The starting design was a 73-residue helical minibinder directed against GatB/Yqey from Lentisphaera; the target sequence may represent a single domain of that protein.

Target sequence: MKTRLMNDFKESMKNKDATKKAVVTEIRGAIKNKEINEKIEASDAQITAIIQKIQKEMHESLDAFKKAGNAEQVAELKARLEIVATYLPKEMDEEEMKSIIEQVVNDLEDKSMKNMGRTIASVKSQVEGAGYLVNGGKLSGLVKAALS

Starting design: SEEGLSFKELWQRMEKAYKRVVRLLAAAGDHELIDELQEAFQLLIDGADEGPASRRKIARFLRFLRRILRRYR

A model of the two together, with the target as the first chain:
């Protein structure tokens, strides 16, 4: 992933693609900041989490600019979000995620809300291990339903 | 001064200044300077280590960013 981001930065300079350059710069900056602060080399999973956080923040900004009626900023953020999506794995299908949730819940001795946090962590680990994204809101909602 | 800072502290101050400057230049419409700063920042990312040469480059960039910030105060 880091090599891809470096190459994409160089390509965006050659192509004069200011939007892609801005996105790649923000992603590479966030990765480097985490690596320096924690004294690590970020794994692909950690890089994916950084990019998901950036995507979430862009969606929040997009919603704010829509409410303010700022069409120029809305168009810019939509273009940036399209580019960010190319660096993320796909979200797991809801049916497949429900199947994983069912397996994890069936292994629990106590199927109560006391285990909601543990169940979320276990399902998230399996989904990410399979190379898919986890939507935290959908996951939390489905786990809550399974434990009710 | 920057010489008394850990590498982490120096980096964090530079990055904070960088983000603030980019935001101000975007509001001012100075996209050409933003492009130049993005390229300089990427070079710092590529060469970042705790060595004295890297520290000097980061400190120089931070001083430049602070000069821009003073212009907009």
């Amino acid at each position: 992933m880091k090599t891809r981001l470096m190459n994409d930065f160089k390509e965006s300079m050659k192509n004069k693609d200011a939007t892609k350059k801005a996105v790649v710069t923000e992603i590479r900056g966030a990765i480097k900041n985490k690596e320096i602060n924690e004294k690590i080399e970020a794994s692909d999973a950690q890089i994916t989490a950084i990019i998901q956080k950036i995507q979430k923040e862009m969606h929040e900004s997009l919603d704010a600019f829509k409410k303010a009626g700022n069409a120029e900023q809305v168009a810019e953020l939509k273009a940036r979000l399209e580019i960010v999506a190319t660096y993320l794995p796909k979200e797991m299908d809801e049916e497949e995620m429900k199947s994983i949730i069912e397996q994890v819940v069936n292994d629990l001795e106590d199927k109560s809300m006391k285990n909601m946090g543990r169940t979320i962590a276990s399902v998230k680990s399996q989904v990410e291990g399979a190379g898919y994204l986890v939507n935290g809101g959908k996951l939390s909602g489905l786990v809550k339903a399974a434990l009710s | 001064s920057e010489e008394g800072l850990s590498f982490k502290e120096l980096w964090q101050r530079m990055e904070k200044a960088y983000k603030r400057v980019v935001r101000l230049l975007a509001a001012a419409g100075d996209h050409e300077l933003i492009d130049e700063l993005q390229e300089a920042f990427q070079l710092l990312i590529d060469g970042a280590d705790e060595g004295p040469a890297s520290r000097r480059k980061i400190a120089r960039f931070l001083r430049f960013l602070r000069r821009i910030l003073r212009r907009y105060r």

All structures were computed, and every statement about binding was inferred from them rather than measured.

The binder laid two helices against a helical face of the target. On helix 1, Phe7, Lys8 and Trp11 surrounded target Ile36, Trp11 also touched target Lys32, Gln12 hydrogen-bonded to target Asn37, and Glu15 met target Asn33. On helix 2, Gln38, Phe41, Gln42 and Ile45 together covered target Phe9, Thr25, Arg28, Gly29 and Lys32. Salt bridges joined Asp35 and Glu39 to target Lys21, and Asp46 to target Arg28. This design was the first reference. Throughout, residues belong to the binder unless marked as the target's.

## Design 1

Lys8→Gln/Ile45→Glu gave much lower predicted affinity and was discarded. Lys8 had contacted target Ile36 and Asn37, and Ile45 had rested against target Arg28 and Lys32. The variant could not be placed reliably. Position 45 may need a nonpolar side chain against the aliphatic stems of these basic residues, although neither mutation was tested alone.

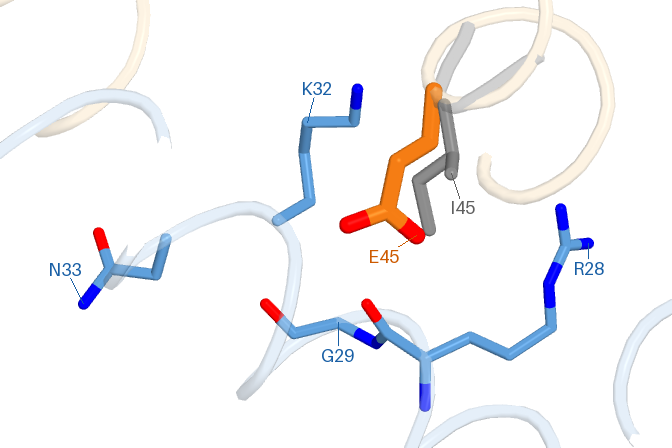
Ile45→Glu laid onto the earlier pose near target Arg28, Gly29, Lys32 and Asn33, with the old side chain gray, the new one orange and target residues blue. The close-ups each come from a single predicted structure, whose polar contacts are dashed; the discussion ignores those that don't recur across predictions.

## Design 2

Lys8→Pro/Gln42→Met gave higher predicted affinity, and this design became the reference. Pro8 still touched target Ile36, but the hydrogen bonds from Lys8 and Gln12 to target Asn37 disappeared. Met42 kept the packing against target Phe9, Thr25 and Arg28 without glutamine's hydrogen bonds, and Asp35 gained a backbone hydrogen bond with target Lys21. Flexible, nonpolar methionine plausibly suited the neighboring aromatic ring, while proline is often tolerated near the start of a helix.

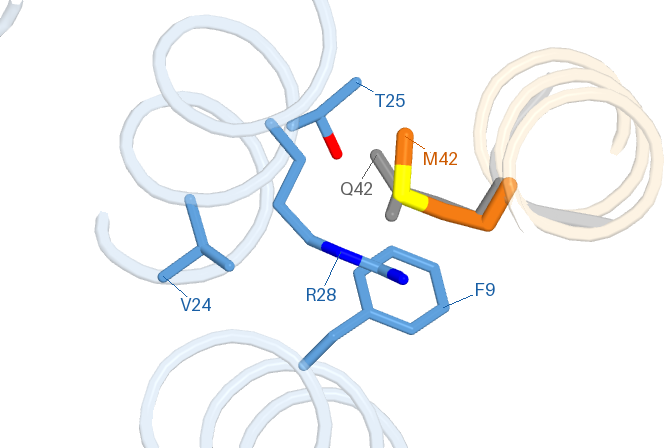
Gln42→Met beside target Phe9, Val24, Thr25 and Arg28.

## Design 3

With Gln38→Asp/Met42→Ile, predicted affinity was far lower, and the reference stood. Both original residues had touched target Thr25, and Met42 also reached target Phe9 and Arg28. No dependable pose emerged, so it remained conjecture that the shorter aspartate or the branched isoleucine fitted this surface poorly.

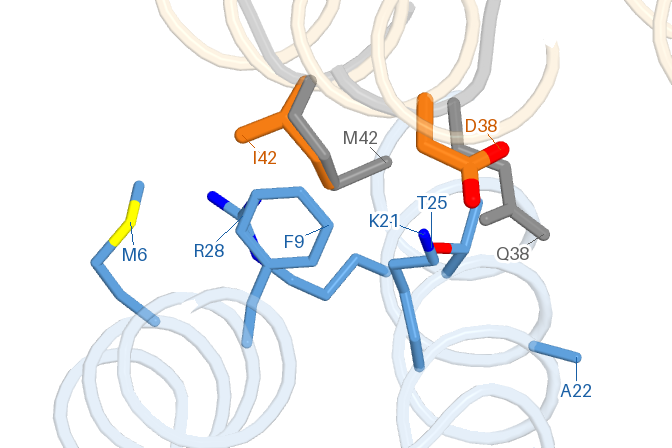
Met42→Ile and Gln38→Asp with target Met6, Phe9, Lys21, Ala22, Thr25 and Arg28.

## Design 4

With Glu15→Tyr/Gln38→Glu, predicted affinity was higher, and both mutations joined Pro8 and Met42 in the reference. Tyr15 retained the contact with target Asn33 and extended over target Gly29, whose lack of a side chain leaves room for a ring. Glu38 stayed on target Thr25 and added target Lys21, a likely favorable pairing of charges. Gln12 gained hydrogen bonds to target Asn33 and Asn37, while Ala48 lost contact with target Lys32.

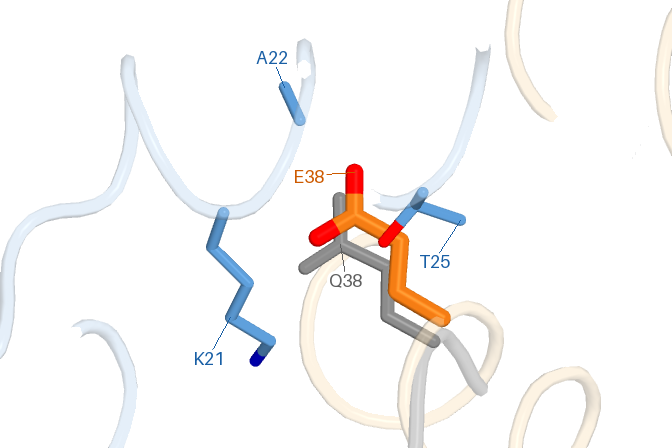
Gln38→Glu beside target Lys21, Ala22 and Thr25.

## Design 5

Gln12→Leu/Glu38→Lys lowered predicted affinity sharply and was not kept. Leu12 could not make the hydrogen bonds to target Asn33 and Asn37. Lys38 remained on target Thr25 but exchanged target Lys21 for target Ala22, consistent with charge repulsion. Target Lys21 also lost its backbone hydrogen bond with Asp35 and its packing with Glu39, and Phe41 came off target Thr25.

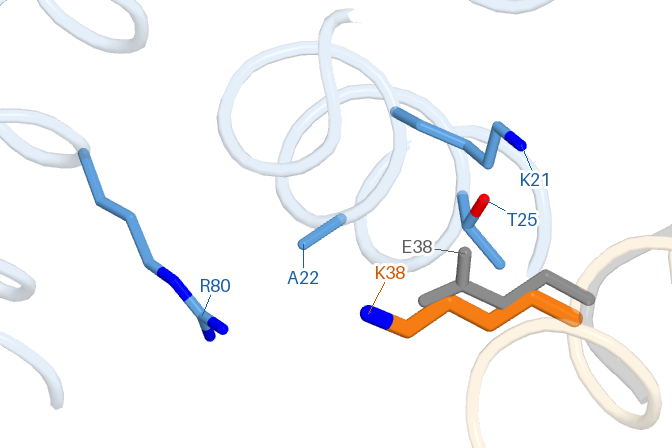
Glu38→Lys with target Lys21, Ala22, Thr25 and Arg80.

## Design 6

After Tyr18→His/Glu38→Tyr, predicted affinity was lower than in the reference, which was retained. Either residue at position 18 only grazed target Thr25. Tyr38 added target Ala22 to glutamate's contacts, and Trp11 gained a hydrogen bond to target Asn33. However, the Asp35 backbone bond and Glu39 packing at target Lys21 were again lost, suggesting that extra surface did not replace the negative charge.

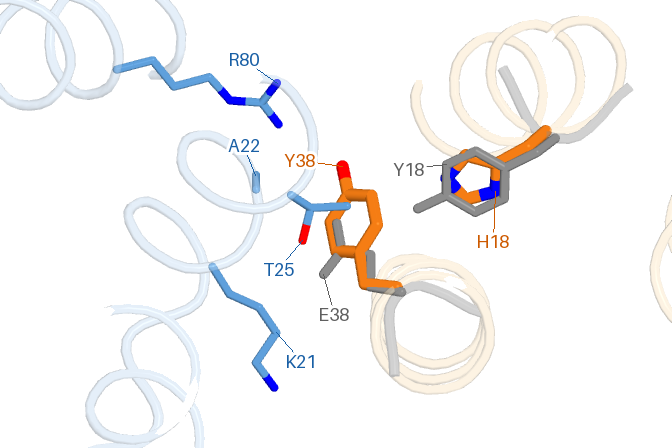
Glu38→Tyr and Tyr18→His with target Lys21, Ala22, Thr25 and Arg80.

## Design 7

The Phe7→Leu/Glu38→Gln design had lower predicted affinity and was set aside. Phe7 had leaned on target Ile36, whereas Leu7 made no lasting contact. Neutral Gln38 kept target Thr25 but released target Lys21, and Trp11 replaced Gln12 as a hydrogen-bond partner of target Asn33. Either mutation could have accounted for the decline.

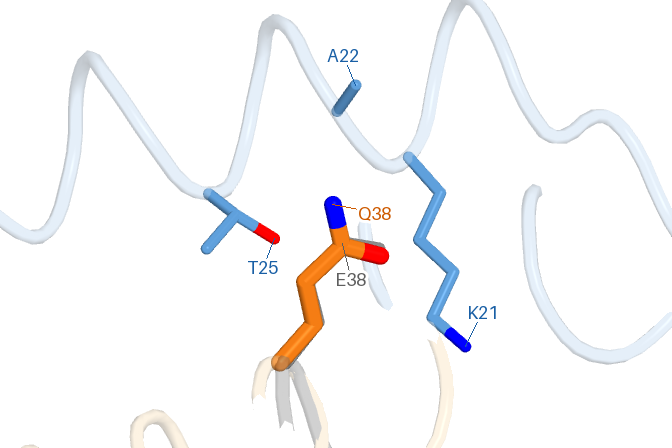
Glu38→Gln beside target Lys21, Ala22 and Thr25.

## Design 8

For Gln12→Tyr/Glu38→Gly, predicted affinity was much lower, and neither mutation was adopted. Tyr12 merely brushed target Asn33 and Asn37, where glutamine had hydrogen-bonded. Gly38 lost target Lys21 and scarcely reached target Thr25, while Asp35 and Glu39 lost some of their contact with that lysine. Glycine may also have destabilized helix 2.

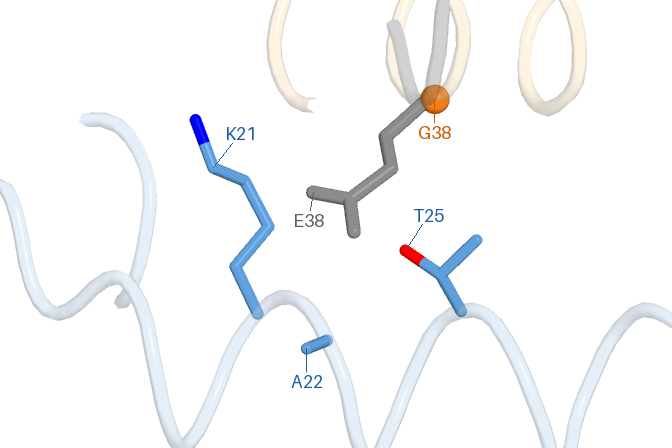
Glu38→Gly beside target Lys21, Ala22 and Thr25.

## Design 9

Trp11→Asp/Met42→His resulted in lower predicted affinity, leaving the reference in place. Asp11 touched target Ile36 but no longer target Lys32. His42 kept methionine's contacts, added target Val24 and hydrogen-bonded to target Thr25 and Arg28. Tyr18 also settled against target Thr25, and Glu38 against target Ala22. Losing the large indole, or burying a polar histidine, may have outweighed these gains.

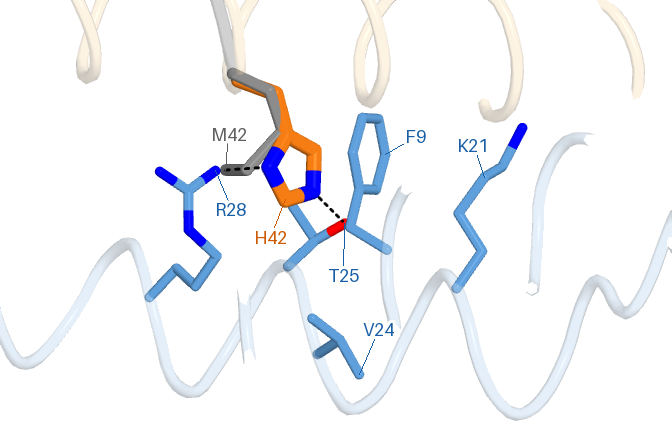
Met42→His with target Phe9, Lys21, Val24, Thr25 and Arg28.

## Design 10

Tyr15→Leu/Glu38→Gln lowered predicted affinity and was not carried forward. Leu15 kept target Asn33 but did not reach target Gly29. Gln38 still touched target Lys21 and Thr25, so any cost at this position probably came from the missing charge.

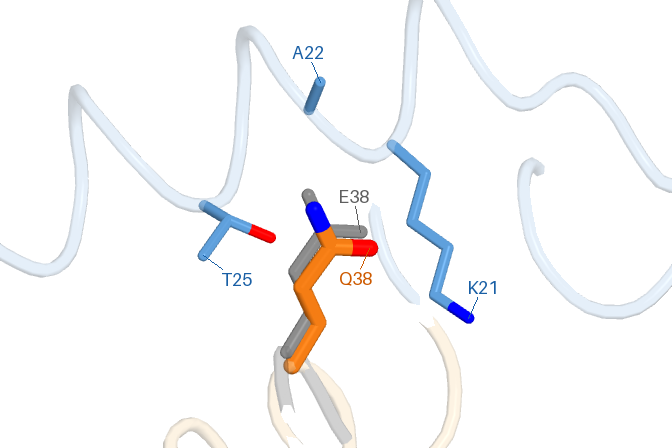
Glu38→Gln with target Lys21, Ala22 and Thr25.

## Design 11

With Tyr15→Phe/Glu39→Pro, predicted affinity was lower, and the pair was dropped. Phe15 covered target Gly29 and Asn33 as tyrosine had, and Tyr18 gained contact with target Thr25. Pro39 touched target Phe9 and Met13 but gave up the salt bridge to target Lys21. That loss, or strain from proline within a helix, seemed the likeliest cause.

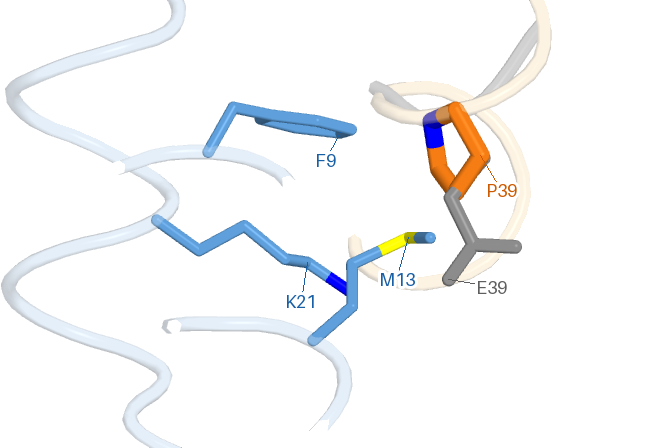
Glu39→Pro beside target Phe9, Met13 and Lys21.

## Design 12

The Tyr18→Ala/Glu38→Asn design showed far lower predicted affinity and was discarded. Ala18 lost what had been only a marginal contact with target Thr25. Asn38, shorter than glutamate and uncharged, reached target Thr25 but not target Lys21. The Asp35 backbone bond and Glu39 packing to that lysine also vanished, suggesting that Glu38 helped hold it among the acidic residues.

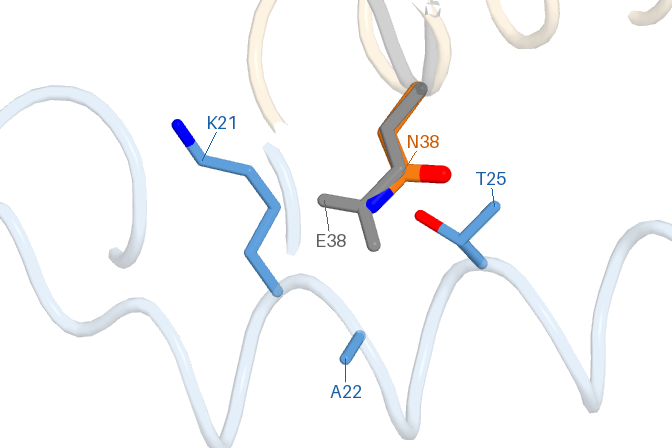
Glu38→Asn beside target Lys21, Ala22 and Thr25.

## Design 13

Tyr18→Phe/Phe41→Tyr left predicted affinity essentially unchanged, so the reference stood. Phe18 lay more firmly against target Thr25, Tyr41 preserved the contacts with target Thr25 and Gly29, and Tyr15 added target Ala30. Both mutated positions remained aromatic, and the exchange of a hydroxyl appeared to matter little.

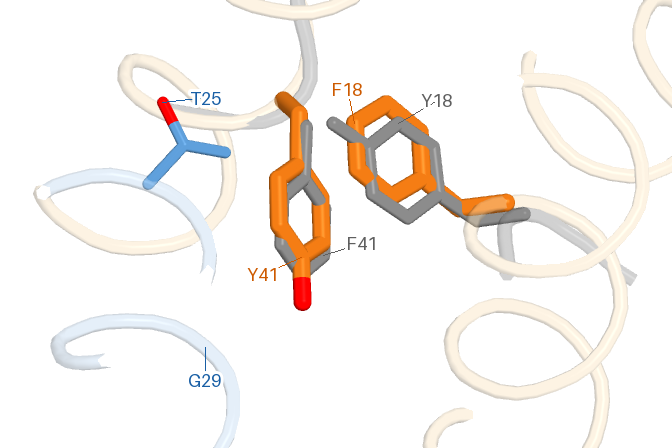
Phe41→Tyr and Tyr18→Phe with target Thr25 and Gly29.

## Design 14

After Trp11→Gln/Met42→Ser, predicted affinity was much lower, and the design was rejected. Gln11 retained only target Ile36, and Ser42 only target Phe9. Gln12 lost its hydrogen bonds to target Asn33 and Asn37, although Tyr15 gained target Ala30. Replacing large hydrophobic side chains with smaller polar ones probably loosened the packing of both helices against the target.

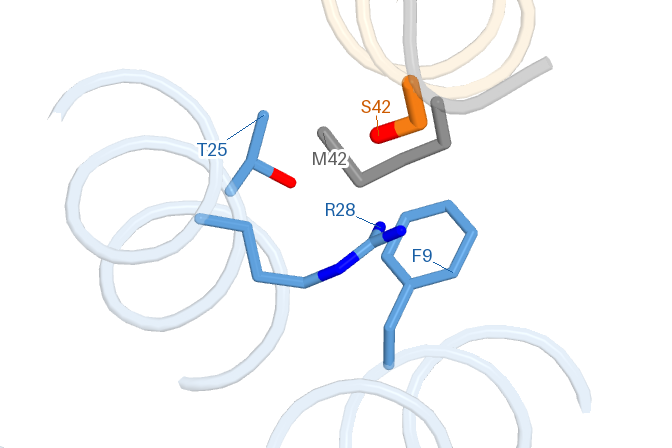
Met42→Ser beside target Phe9, Thr25 and Arg28.

## Design 15

For Tyr15→Leu/Ile45→Val, predicted affinity was about equal to that of the reference, which was kept. Leu15 held target Asn33 but lost target Gly29, and Val45 held target Lys32 but lost target Arg28. Smaller nonpolar residues thus seemed acceptable at both positions, which pointed to Glu38→Gln as the likelier liability in design 10.

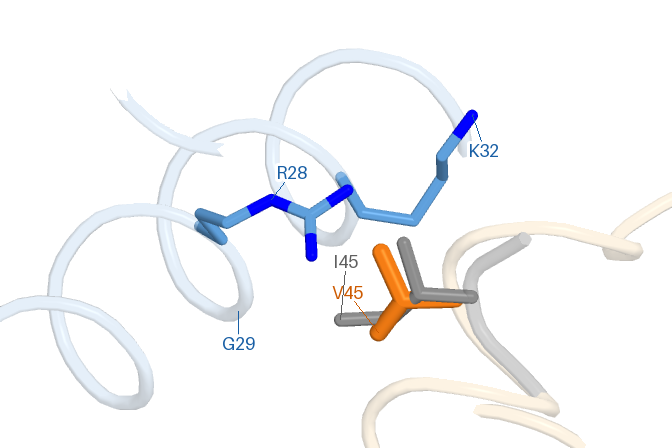
Ile45→Val beside target Arg28, Gly29 and Lys32.

## Design 16

Tyr15→Leu/Phe64→Arg yielded lower predicted affinity and was not retained. Leu15 again touched only target Asn33, and position 64, on helix 3, made no persistent target contact before or after. Since Leu15 was tolerated in design 15, the interface did not readily explain the result; arginine may have disturbed the binder's own fold.

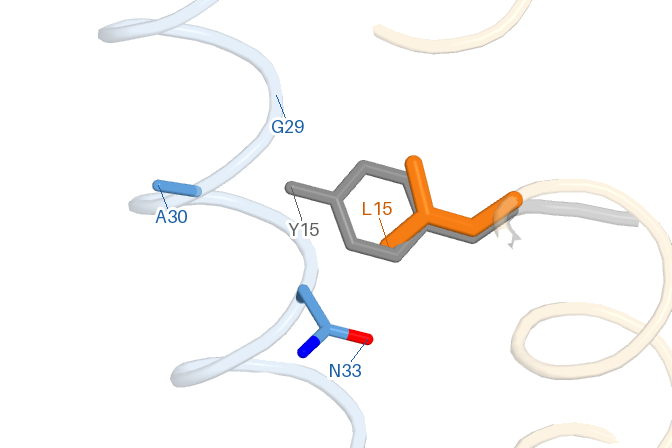
Tyr15→Leu beside target Gly29, Ala30 and Asn33.

## Design 17

With Trp11→Gln/Gln12→Leu, predicted affinity was far lower, and the reference was unchanged. Trp11 had covered target Lys32 and Ile36, and Gln12 had hydrogen-bonded to target Asn33 and Asn37. The variant found no reliable placement, perhaps because helix 1 lost its hydrophobic and polar anchors together.

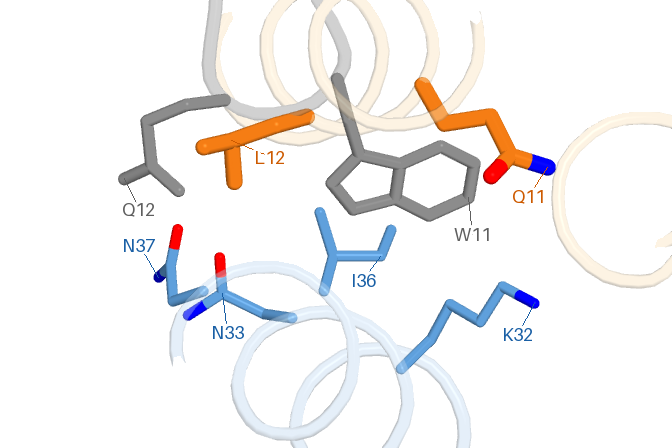
Trp11→Gln and Gln12→Leu with target Lys32, Asn33, Ile36 and Asn37.

## Final design and interface preferences

Design 4 was the best overall. It carried Lys8→Pro/Glu15→Tyr/Gln38→Glu/Gln42→Met, with a confidently modelled interface and much higher predicted affinity than the starting design.

Final sequence: SEEGLSFPELWQRMYKAYKRVVRLLAAAGDHELIDELEEAFMLLIDGADEGPASRRKIARFLRFLRRILRRYR

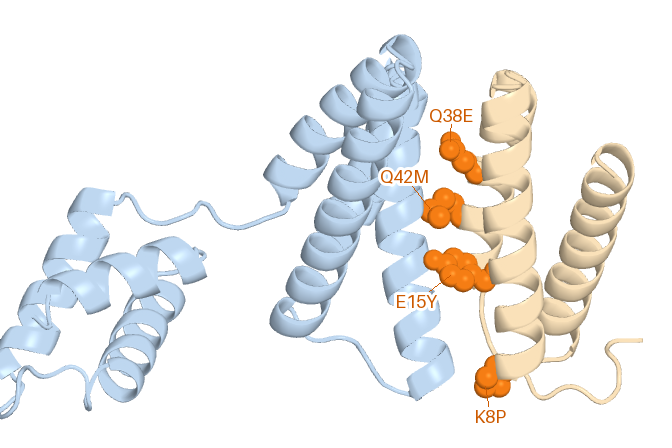
The final complex, with the target pale blue, the binder pale orange and side chains that differ from the start as orange spheres.

Because mutations came in pairs, preferences at single positions remained inferences. On helix 2, the predictions favored an acidic cluster of Asp35, Glu38 and Glu39 around target Lys21, and every design that replaced Glu38 fared worse. They also favored methionine at 42 against target Phe9, Thr25 and Arg28, and accepted Phe or Tyr at 41 and Ile or Val at 45. Asp46, never varied, paired with target Arg28.

On helix 1, the favored arrangement placed Phe7, Pro8 and Trp11 around target Ile36, the Gln12 amide against target Asn33 and Asn37, and tyrosine at 15, where leucine could also serve. The predictions argued against neutral or positive residues at 38, proline at 39, smaller polar residues at 11, serine or isoleucine at 42, loss of the amide at 12, and charged residues at 45 or 64.